User: Which surface of the target does this 70-residue minibinder cover? The target is a DUF305 domain-containing protein from Pseudomonadota.

Target sequence: MKTIRQAAAALTLGALMIAAPASAEPMKGHGDHDMVMHHMHVMILHASEMAAEGGNLLMLGDMGMAPGVDEQTRHHGAMMLDGAEKVLNEVIDSPTMAAMHKAGMSPEQSKEMAYVHDLAQSVRRTIALIRAMPKVKPMAMEGMSH

Starting binder sequence: MKETISELAQRLQELAEDPSDEDNVKEATKILNEQTDRAEEAKDSDEDGMSIFMIVFFALYLMIRMLRRS

Structure prediction before any mutation:
């Protein structure tokens, strides 16, 4: 079954890639712009990690390995995607970043802010696709011969 | 457009050789967008949804890895 094999591979790859924790000491910049950009990167990283884990839970629930529990697993995955999307919306619609833009920015600061917005929007768009594609079918009985 | 997950990983691994390089992080963002576009097109063409999910998920994980290093 191509679909089950691909779901298992994605779960394995995801688990391996998420193993390392994020850095605990965030503050490196000295200006207001640098500090805001560091916080936005951390928020986007956190949202991306929640989206990946939520997507993992959706795939796990879609595998159909635990009848009666699979819906709870998918529900929790969906809740993690909701949280990730909320964080990304707060980055994209940040009043602080809007105020910085209005006050004027150097060409390099404008480029950095555009990058942050672009990244946040890309992850949000990815979340929408993850929600729309629960295509993993329950593990079929014909594929479980041991 | 039949780029495999192994080929995509190789492209992103080459970008990760200098994770402090701002241009490499931007290229990873571009790759995420490209894979999202590819997934949306495949959804419209009634292709295998699991293949689409794998591509999007892989790109997202590689983006996370780049962000942790930057």
């Amino acid at each position: 079954m191509k679909t089950i094999r691909q779901a298992a591979a994605a779960l394995t790859l995801g688990a391996l890639m998420i193993a390392a924790p994020a850095s605990a000491e965030p503050m490196k910049g000295h200006g207001d712009h640098d500090m805001v950009m560091h916080h936005m990167h951390v928020m986007i990283l956190h949202a991306s990690e929640m989206a990946a884990e939520g997507g993992n839970l959706l795939m796990l629930g879609d595998m159909g390995m635990a009848p009666g529990v699979d819906e709870q697993t998918r529900h929790h995955g969906a809740m993690m995607l909701d949280g990730a999307e909320k964080v990304l919306n707060e980055v994209i619609d940040s009043p602080t970043m809007a105020a910085m833009h209005k006050a004027g920015m150097s060409p390099e600061q404008s480029k950095e802010m555009a990058y942050v917005h672009d990244l946040a929007q890309s992850v949000r768009r990815t979340i929408a696709l993850i929600r729309a594609m629960p295509k993993v079918k329950p593990m079929a009985m014909e594929g479980m011969s041991h | 457009m039949k780029e495999t997950i192994s080929e995509l990983a190789q492209r992103l691994q080459e970008l990760a050789e200098d994770p402090s390089d701002e241009d490499n992080v931007k290229e990873a963002t571009k790759i995420l967008n490209e894979q999202t576009d590819r997934a949306e097109e495949a959804k419209d063409s009634d292709e295998d949804g699991m293949s689409i999910f794998m591509i999007v998920f892989f790109a997202l994980y590689l983006m996370i890895r780049m962000l942790r290093r930057s």

Advisor: It mainly covers a helical face, running from target L45 to M59 and from Y115 to I130, with further contacts near the target's N-terminus. The binder's second and third helices lie against it. All structures and binding effects here are computational predictions, with no experimental measurements involved. Each round is compared with the parent sequence, the best design so far.

User: Do the binder substitutions T36Y, V56Y and I64H disrupt association with the target?

Advisor: Yes, association is predicted to suffer. In the parent, T36 touches target R125 and L129, V56 meets I130, and I64 rests against S48 and E49. The variant has no reliable pose. Three new rings may crowd the interface, but their effects cannot be separated.

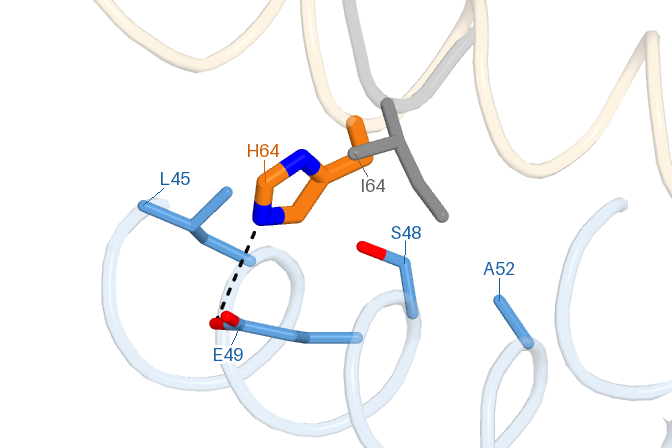
I64H near target L45, S48, E49 and A52, with the old side chain gray, the new one orange and target residues blue. Only one of the repeated predictions is pictured each time, with dashes for its possible hydrogen bonds; the text goes by what most predictions agree on, which may be fewer bonds.

User: What's the binding verdict on A39S, F57L and L62K?

Advisor: Unfavorable: weaker predicted binding. A39 touches target L129, F57 spreads over target A52, G55, N56 and M59, and L62 meets target M17. The new placement is uncertain, but each substitution shrinks a nonpolar side chain or adds polarity, plausibly weakening hydrophobic contact.

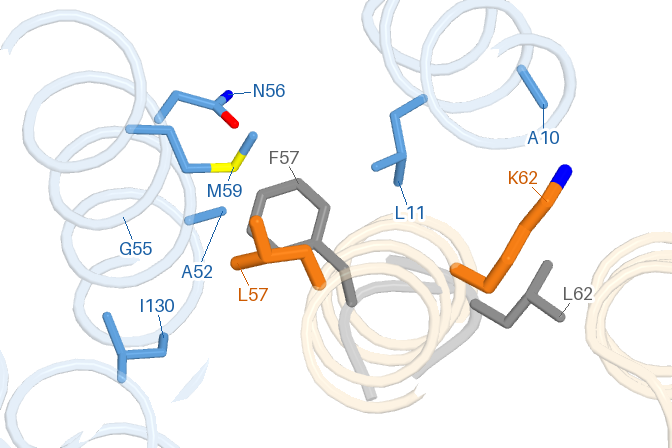
F57L and L62K with target A10, L11, A52, G55, N56 and M59.

User: Is the M50S variant predicted to bind more strongly?

Advisor: No, it appears comparable. Methionine reaches target T3, A7 and V136, whereas serine makes no lasting contact. Binder I52 also leaves target M133, and binder F57 leaves N56. These contacts seem dispensable, and the parent stays.

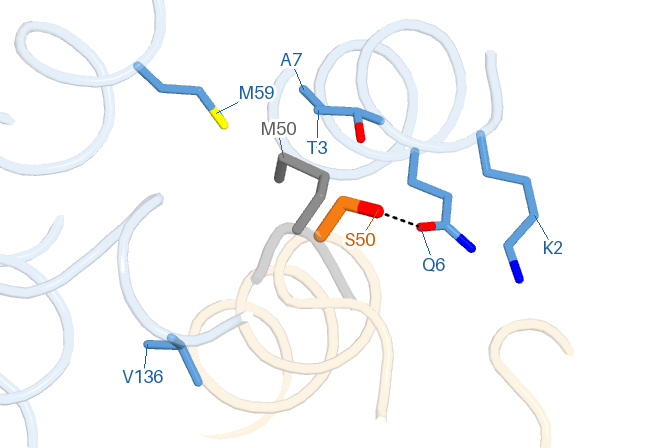
M50S beside target T3, Q6, A7 and V136.

User: Do A39S, M50Q and F57V disrupt association?

Advisor: Yes, the prediction is weaker association, with no dependable pose. Since position 50 tolerates serine, suspicion falls more on A39, beside target L129, and F57, whose broad contact valine could hardly reproduce. Neither is changed alone, however.

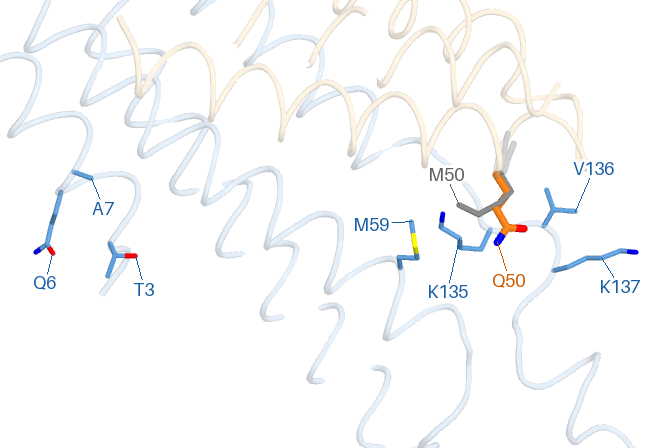
M50Q near target T3, A7, M59 and V136.

User: What's the verdict on binder S45A?

Advisor: Favorable: stronger predicted binding. Neither serine nor alanine steadily touches the target here. Elsewhere, binder V25 gains target H41 and L119, and binder T29 gains D118. Alanine favors helices, so it may act indirectly by steadying the second helix. S45A joins the parent sequence.

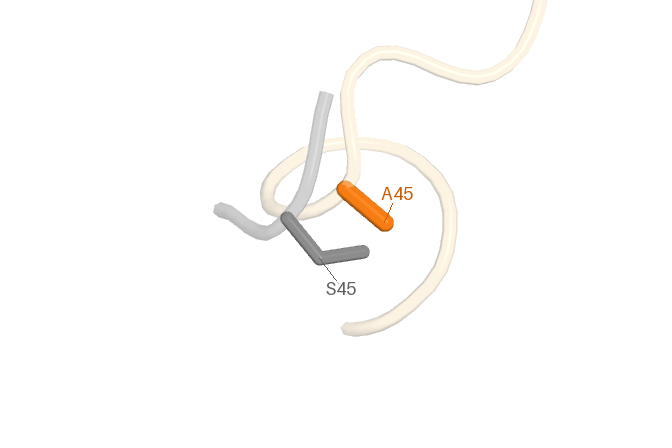
S45A, with no target residue close enough to be drawn.

User: Is a variant with K26R, L32Y and N33K predicted to bind more strongly?

Advisor: Yes, it appears to bind more strongly. R26 keeps the contact with target Y115. Y32, like the leucine, touches target S122 and V123, but also reaches L119 and now hydrogen-bonds to T126. K33 trades a hydrogen bond to target S122 for contact with D118.

The pose shifts: binder T29, F53 and F57 gain target Y115, I130 and M59, respectively, while V25 loses its recent gains and T36 loses a hydrogen bond to target T126. Tyrosine plausibly suits this mixed nonpolar and hydroxyl-bearing patch, though the credit belongs to the set. All three are carried forward.

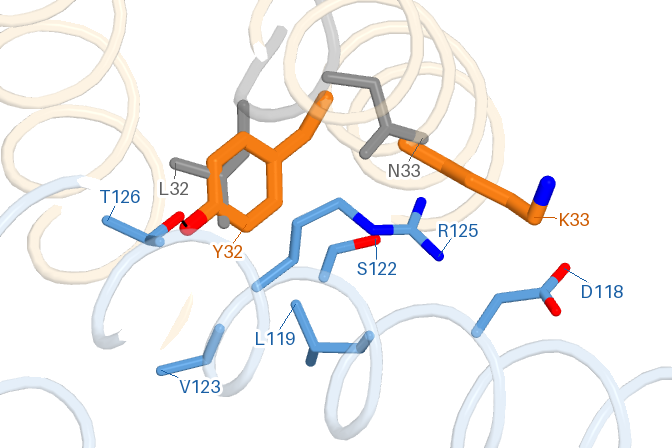
L32Y and N33K among target D118, L119, S122, V123 and T126.

User: Does L67D disrupt association?

Advisor: Yes, severely, according to the prediction. L67 sits against target L45 and L119, and the aspartate variant finds no convincing pose. Burying a charge between leucines would cost it its surrounding water with little in return.

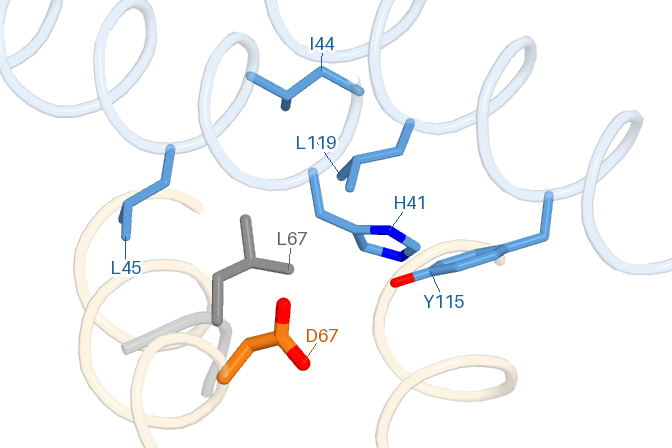
L67D, laid onto the earlier pose, near target I44, L45 and L119.

User: And the verdict on L67M?

Advisor: Indifferent: no real change is predicted. Methionine keeps target L45 and L119 and adds I44, while binder E22 moves away from the like-charged target E112. Together with the aspartate result, this suggests that the position needs hydrophobic character more than one exact shape. The parent keeps leucine.

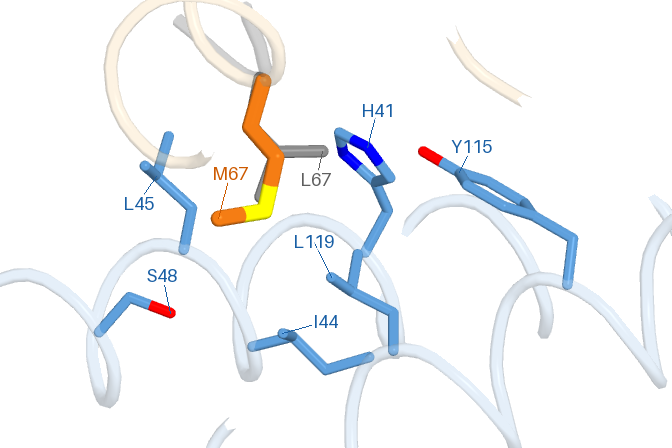
L67M beside target I44, L45 and L119.

User: Is the R26D, Y32L and K43W variant predicted to bind more strongly?

Advisor: No, it appears to bind far more weakly, and its placement is unresolved. In the parent, R26 lies against target Y115, Y32 hydrogen-bonds to T126, and K43 touches L129 and A132. Leucine cannot make that hydrogen bond, but it occurs here in earlier parents, so the charge reversal and bulky tryptophan may also matter.

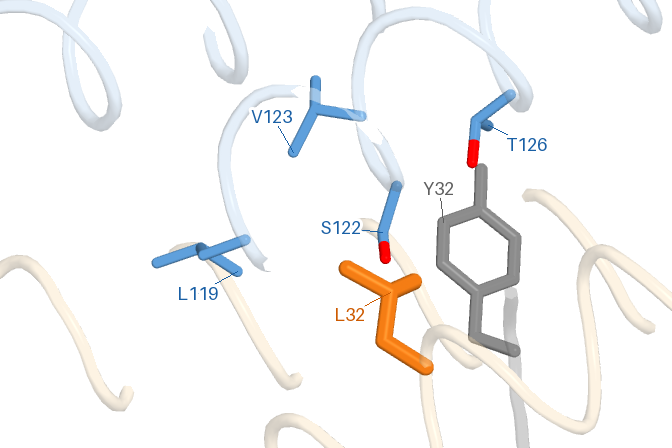
Y32L facing target L119, S122, V123 and T126.

User: Does R68V disrupt association?

Advisor: Yes, a large loss is predicted. Valine still touches target L45 but gives up the salt bridge to target E49. Binder E40 and M63 gain target L129 and L119, while T29 and L60 lose D118 and T126. With only one substitution involved, the missing charge pair is the likeliest cause.

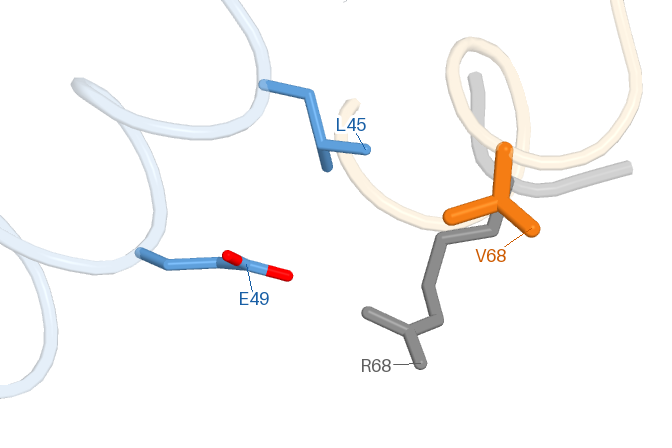
R68V next to target L45 and E49.

User: What's the verdict on M50K, L60Q and I64L?

Advisor: Unfavorable: much weaker predicted binding, without a trustworthy pose. M50 only grazes target P134 in this parent, whereas L60 nestles among target S48, A51, A52 and T126, and I64 meets S48 and E49. A polar amide may be poorly accommodated at 60, though the other changes could contribute.

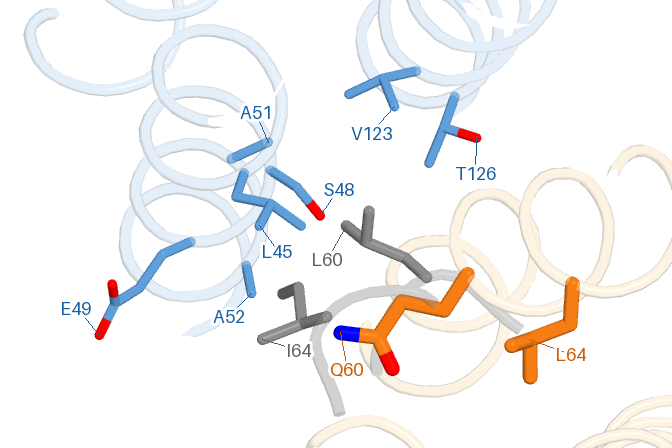
L60Q and I64L against target S48, E49, A51, A52 and T126.

User: Should V25Q, K43R and V56Y give stronger binding?

Advisor: No, the variant is predicted to bind more weakly. Q25 only brushes target Y115, which valine contacts properly, and R43 keeps target L129 but loses A132. Y56 retains target T126 and L129 and adds a hydrogen bond to T126. Binder E40 gains target L129, but T29 and K33 both lose D118. An extra hydrogen bond evidently does not guarantee a better design.

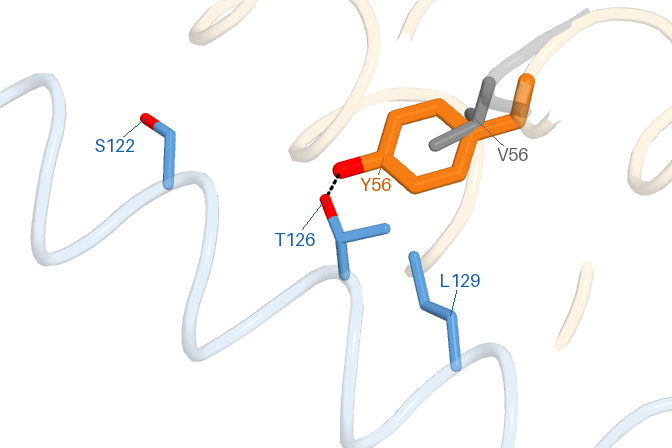
V56Y near target S122, T126 and L129.

User: Do R26H, Y32R and T36V disrupt association?

Advisor: Yes, they are predicted to disrupt it badly, leaving no clear pose. The parent's R26 touches target Y115, and its T36 touches R125. Y32R puts a charge where a ring lies against target L119 and V123, a plausible mismatch, although this round cannot assign blame.

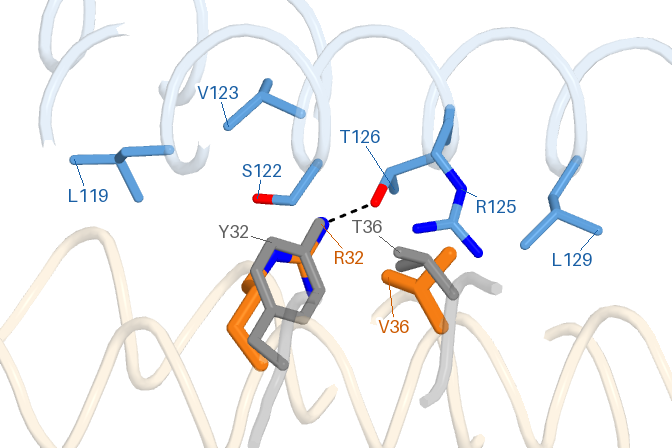
Y32R and T36V with target L119, V123, R125 and T126.

User: What's the verdict on Y32L, A39L and R68F?

Advisor: Unfavorable: far weaker binding is expected, and the new contacts cannot be read reliably. A39 only skims target L129 beforehand. The other substitutions remove the groups that bond to target T126 and E49, and the outcome fits the earlier cost of replacing R68.

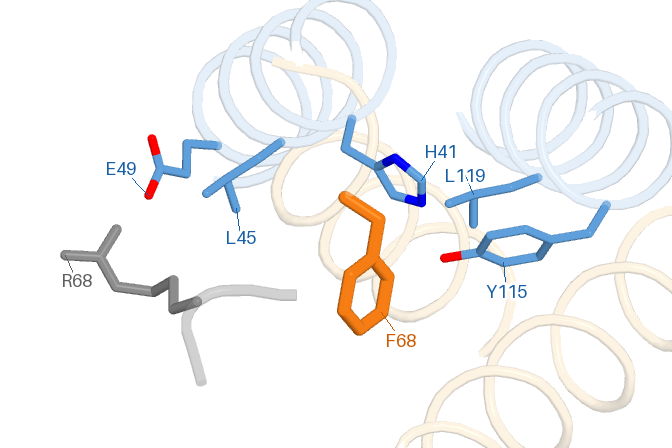
R68F, laid onto the earlier pose, near target H41, L45 and E49.

User: Is the Y32V, K33Y and F57H variant predicted to bind more strongly?

Advisor: No, it appears much weaker, with no settled pose. Valine lacks Y32's reach and hydroxyl, tyrosine removes K33's charge beside target D118, and histidine brings polarity to F57's largely nonpolar site around target A52, M59 and I130. Any of these could hurt.

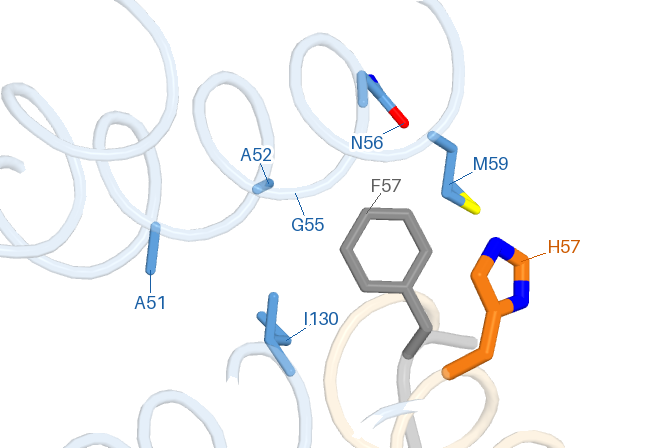
F57H, laid onto the earlier pose, among target A52, G55, M59 and I130.

User: Does T36V on its own disrupt association?

Advisor: No, association is predicted to improve. Both side chains rest against target R125, while binder E40 gains target L129 and K33 loses D118. Swapping a hydroxyl for a methyl may better suit the hydrocarbon part of the arginine. This also suggests that the earlier loss with R26H and Y32R comes from those partners. T36V enters the parent sequence.

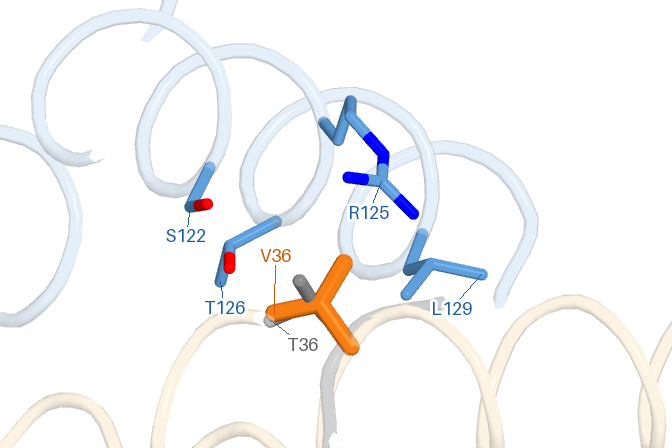
T36V near target R125, T126 and L129, with the old binder laid onto the new pose.

User: What's the verdict on R26Y, E40D and L60K?

Advisor: Unfavorable: a steep drop in predicted binding. Y26 keeps target Y115 but loses K111, and D40 keeps the salt bridge to target R125 but loses L129. L60 contacts target S48, A51, A52 and V123, whereas lysine just grazes A52. The pose shifts, with binder A39 gaining target L129 and L67 losing L45. As with glutamine, a polar side chain at 60 is a reasonable but unproven suspect.

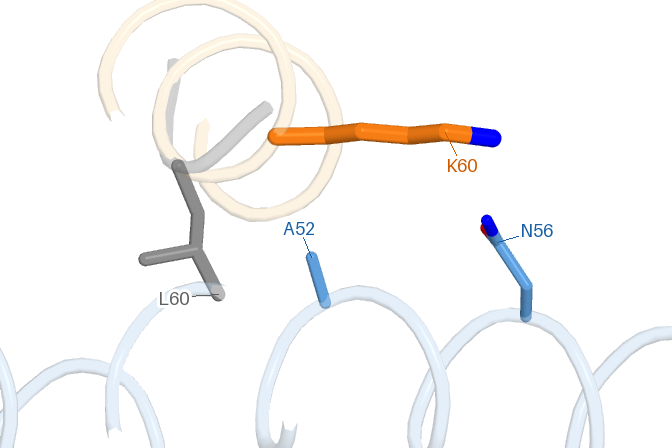
L60K near target A52 and N56, with the old binder laid onto the new pose.

User: Is a variant with Y32H, E40K and S51V predicted to bind more strongly?

Advisor: No, it appears far weaker, and no pose is well supported. S51 has no stable target contact to lose. E40K turns the salt-bridge partner of target R125 into a like charge, and histidine may be too short to replace Y32's bond to target T126.

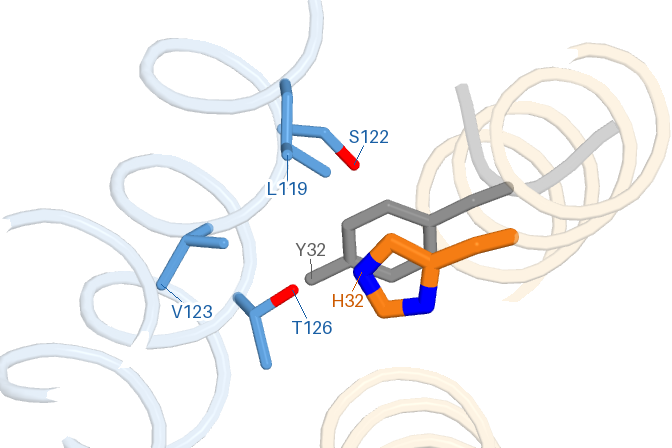
Y32H facing target L119, S122, V123 and T126.

User: Do E22P, V25Q and I55A disrupt association?

Advisor: No, they are predicted to promote it. E22 sits near the like-charged target E108 and E112, and proline removes that likely repulsion without making a steady contact itself. Q25 keeps target Y115 and adds a hydrogen bond to it. Position 55 makes no lasting target contact either way.

The pose shifts, bringing binder A39 onto target L129 and Y61 onto A52, although K33 ends up near the positive R125. V25Q also appears in an earlier, unfavorable set, so its value may depend on its company. All three are kept.

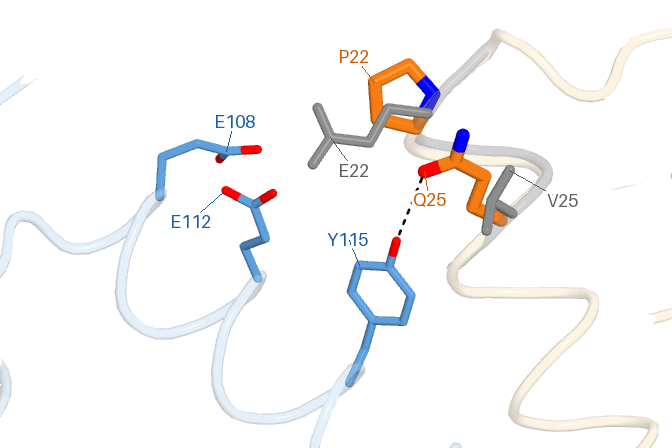
V25Q and E22P with target E108, E112 and Y115.

User: Which design is best overall?

Advisor: This last one, which carries E22P, V25Q, K26R, L32Y, N33K, T36V, S45A and I55A. Its predicted binding is far better than that of the starting design, and its interface is modelled with confidence.

Final binder sequence: MKETISELAQRLQELAEDPSDPDNQREATKIYKEQVDRAEEAKDADEDGMSIFMAVFFALYLMIRMLRRS

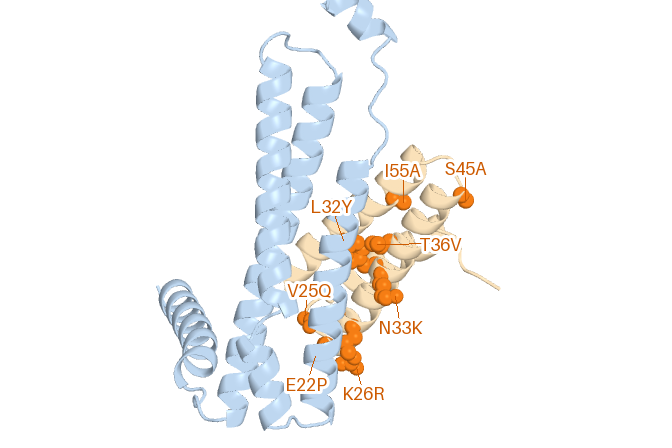
The final complex, with the target pale blue, the binder pale orange and side chains that differ from the start as orange spheres.

User: What does this target want from a binder?

Advisor: The predictions favor a hydrophobic center with matched charges around it. On the binder's third helix, that means leucine or methionine at 67 against target L45 and L119, and arginine at 68 paired with target E49. Single substitutions support both. The modelled contacts and combined substitutions also favor keeping F57, L60 and I64 over the stretch from target S48 to M59.

On the second helix, the predictions favor valine at 36 against target R125 and, indirectly, alanine at 45. With less certainty about each one's share, they favor tyrosine at 32 bonding to target T126, acidic residues at 37 and 40 for R125, Q25 and R26 around Y115, and no acid at 22 near E108 and E112.

They argue against aspartate at 67 and against losing the positive charge at 68. Sets that put polar side chains at 60, tyrosine at 56, or replacements for F57 or Y32 also fare worse, so those changes look risky.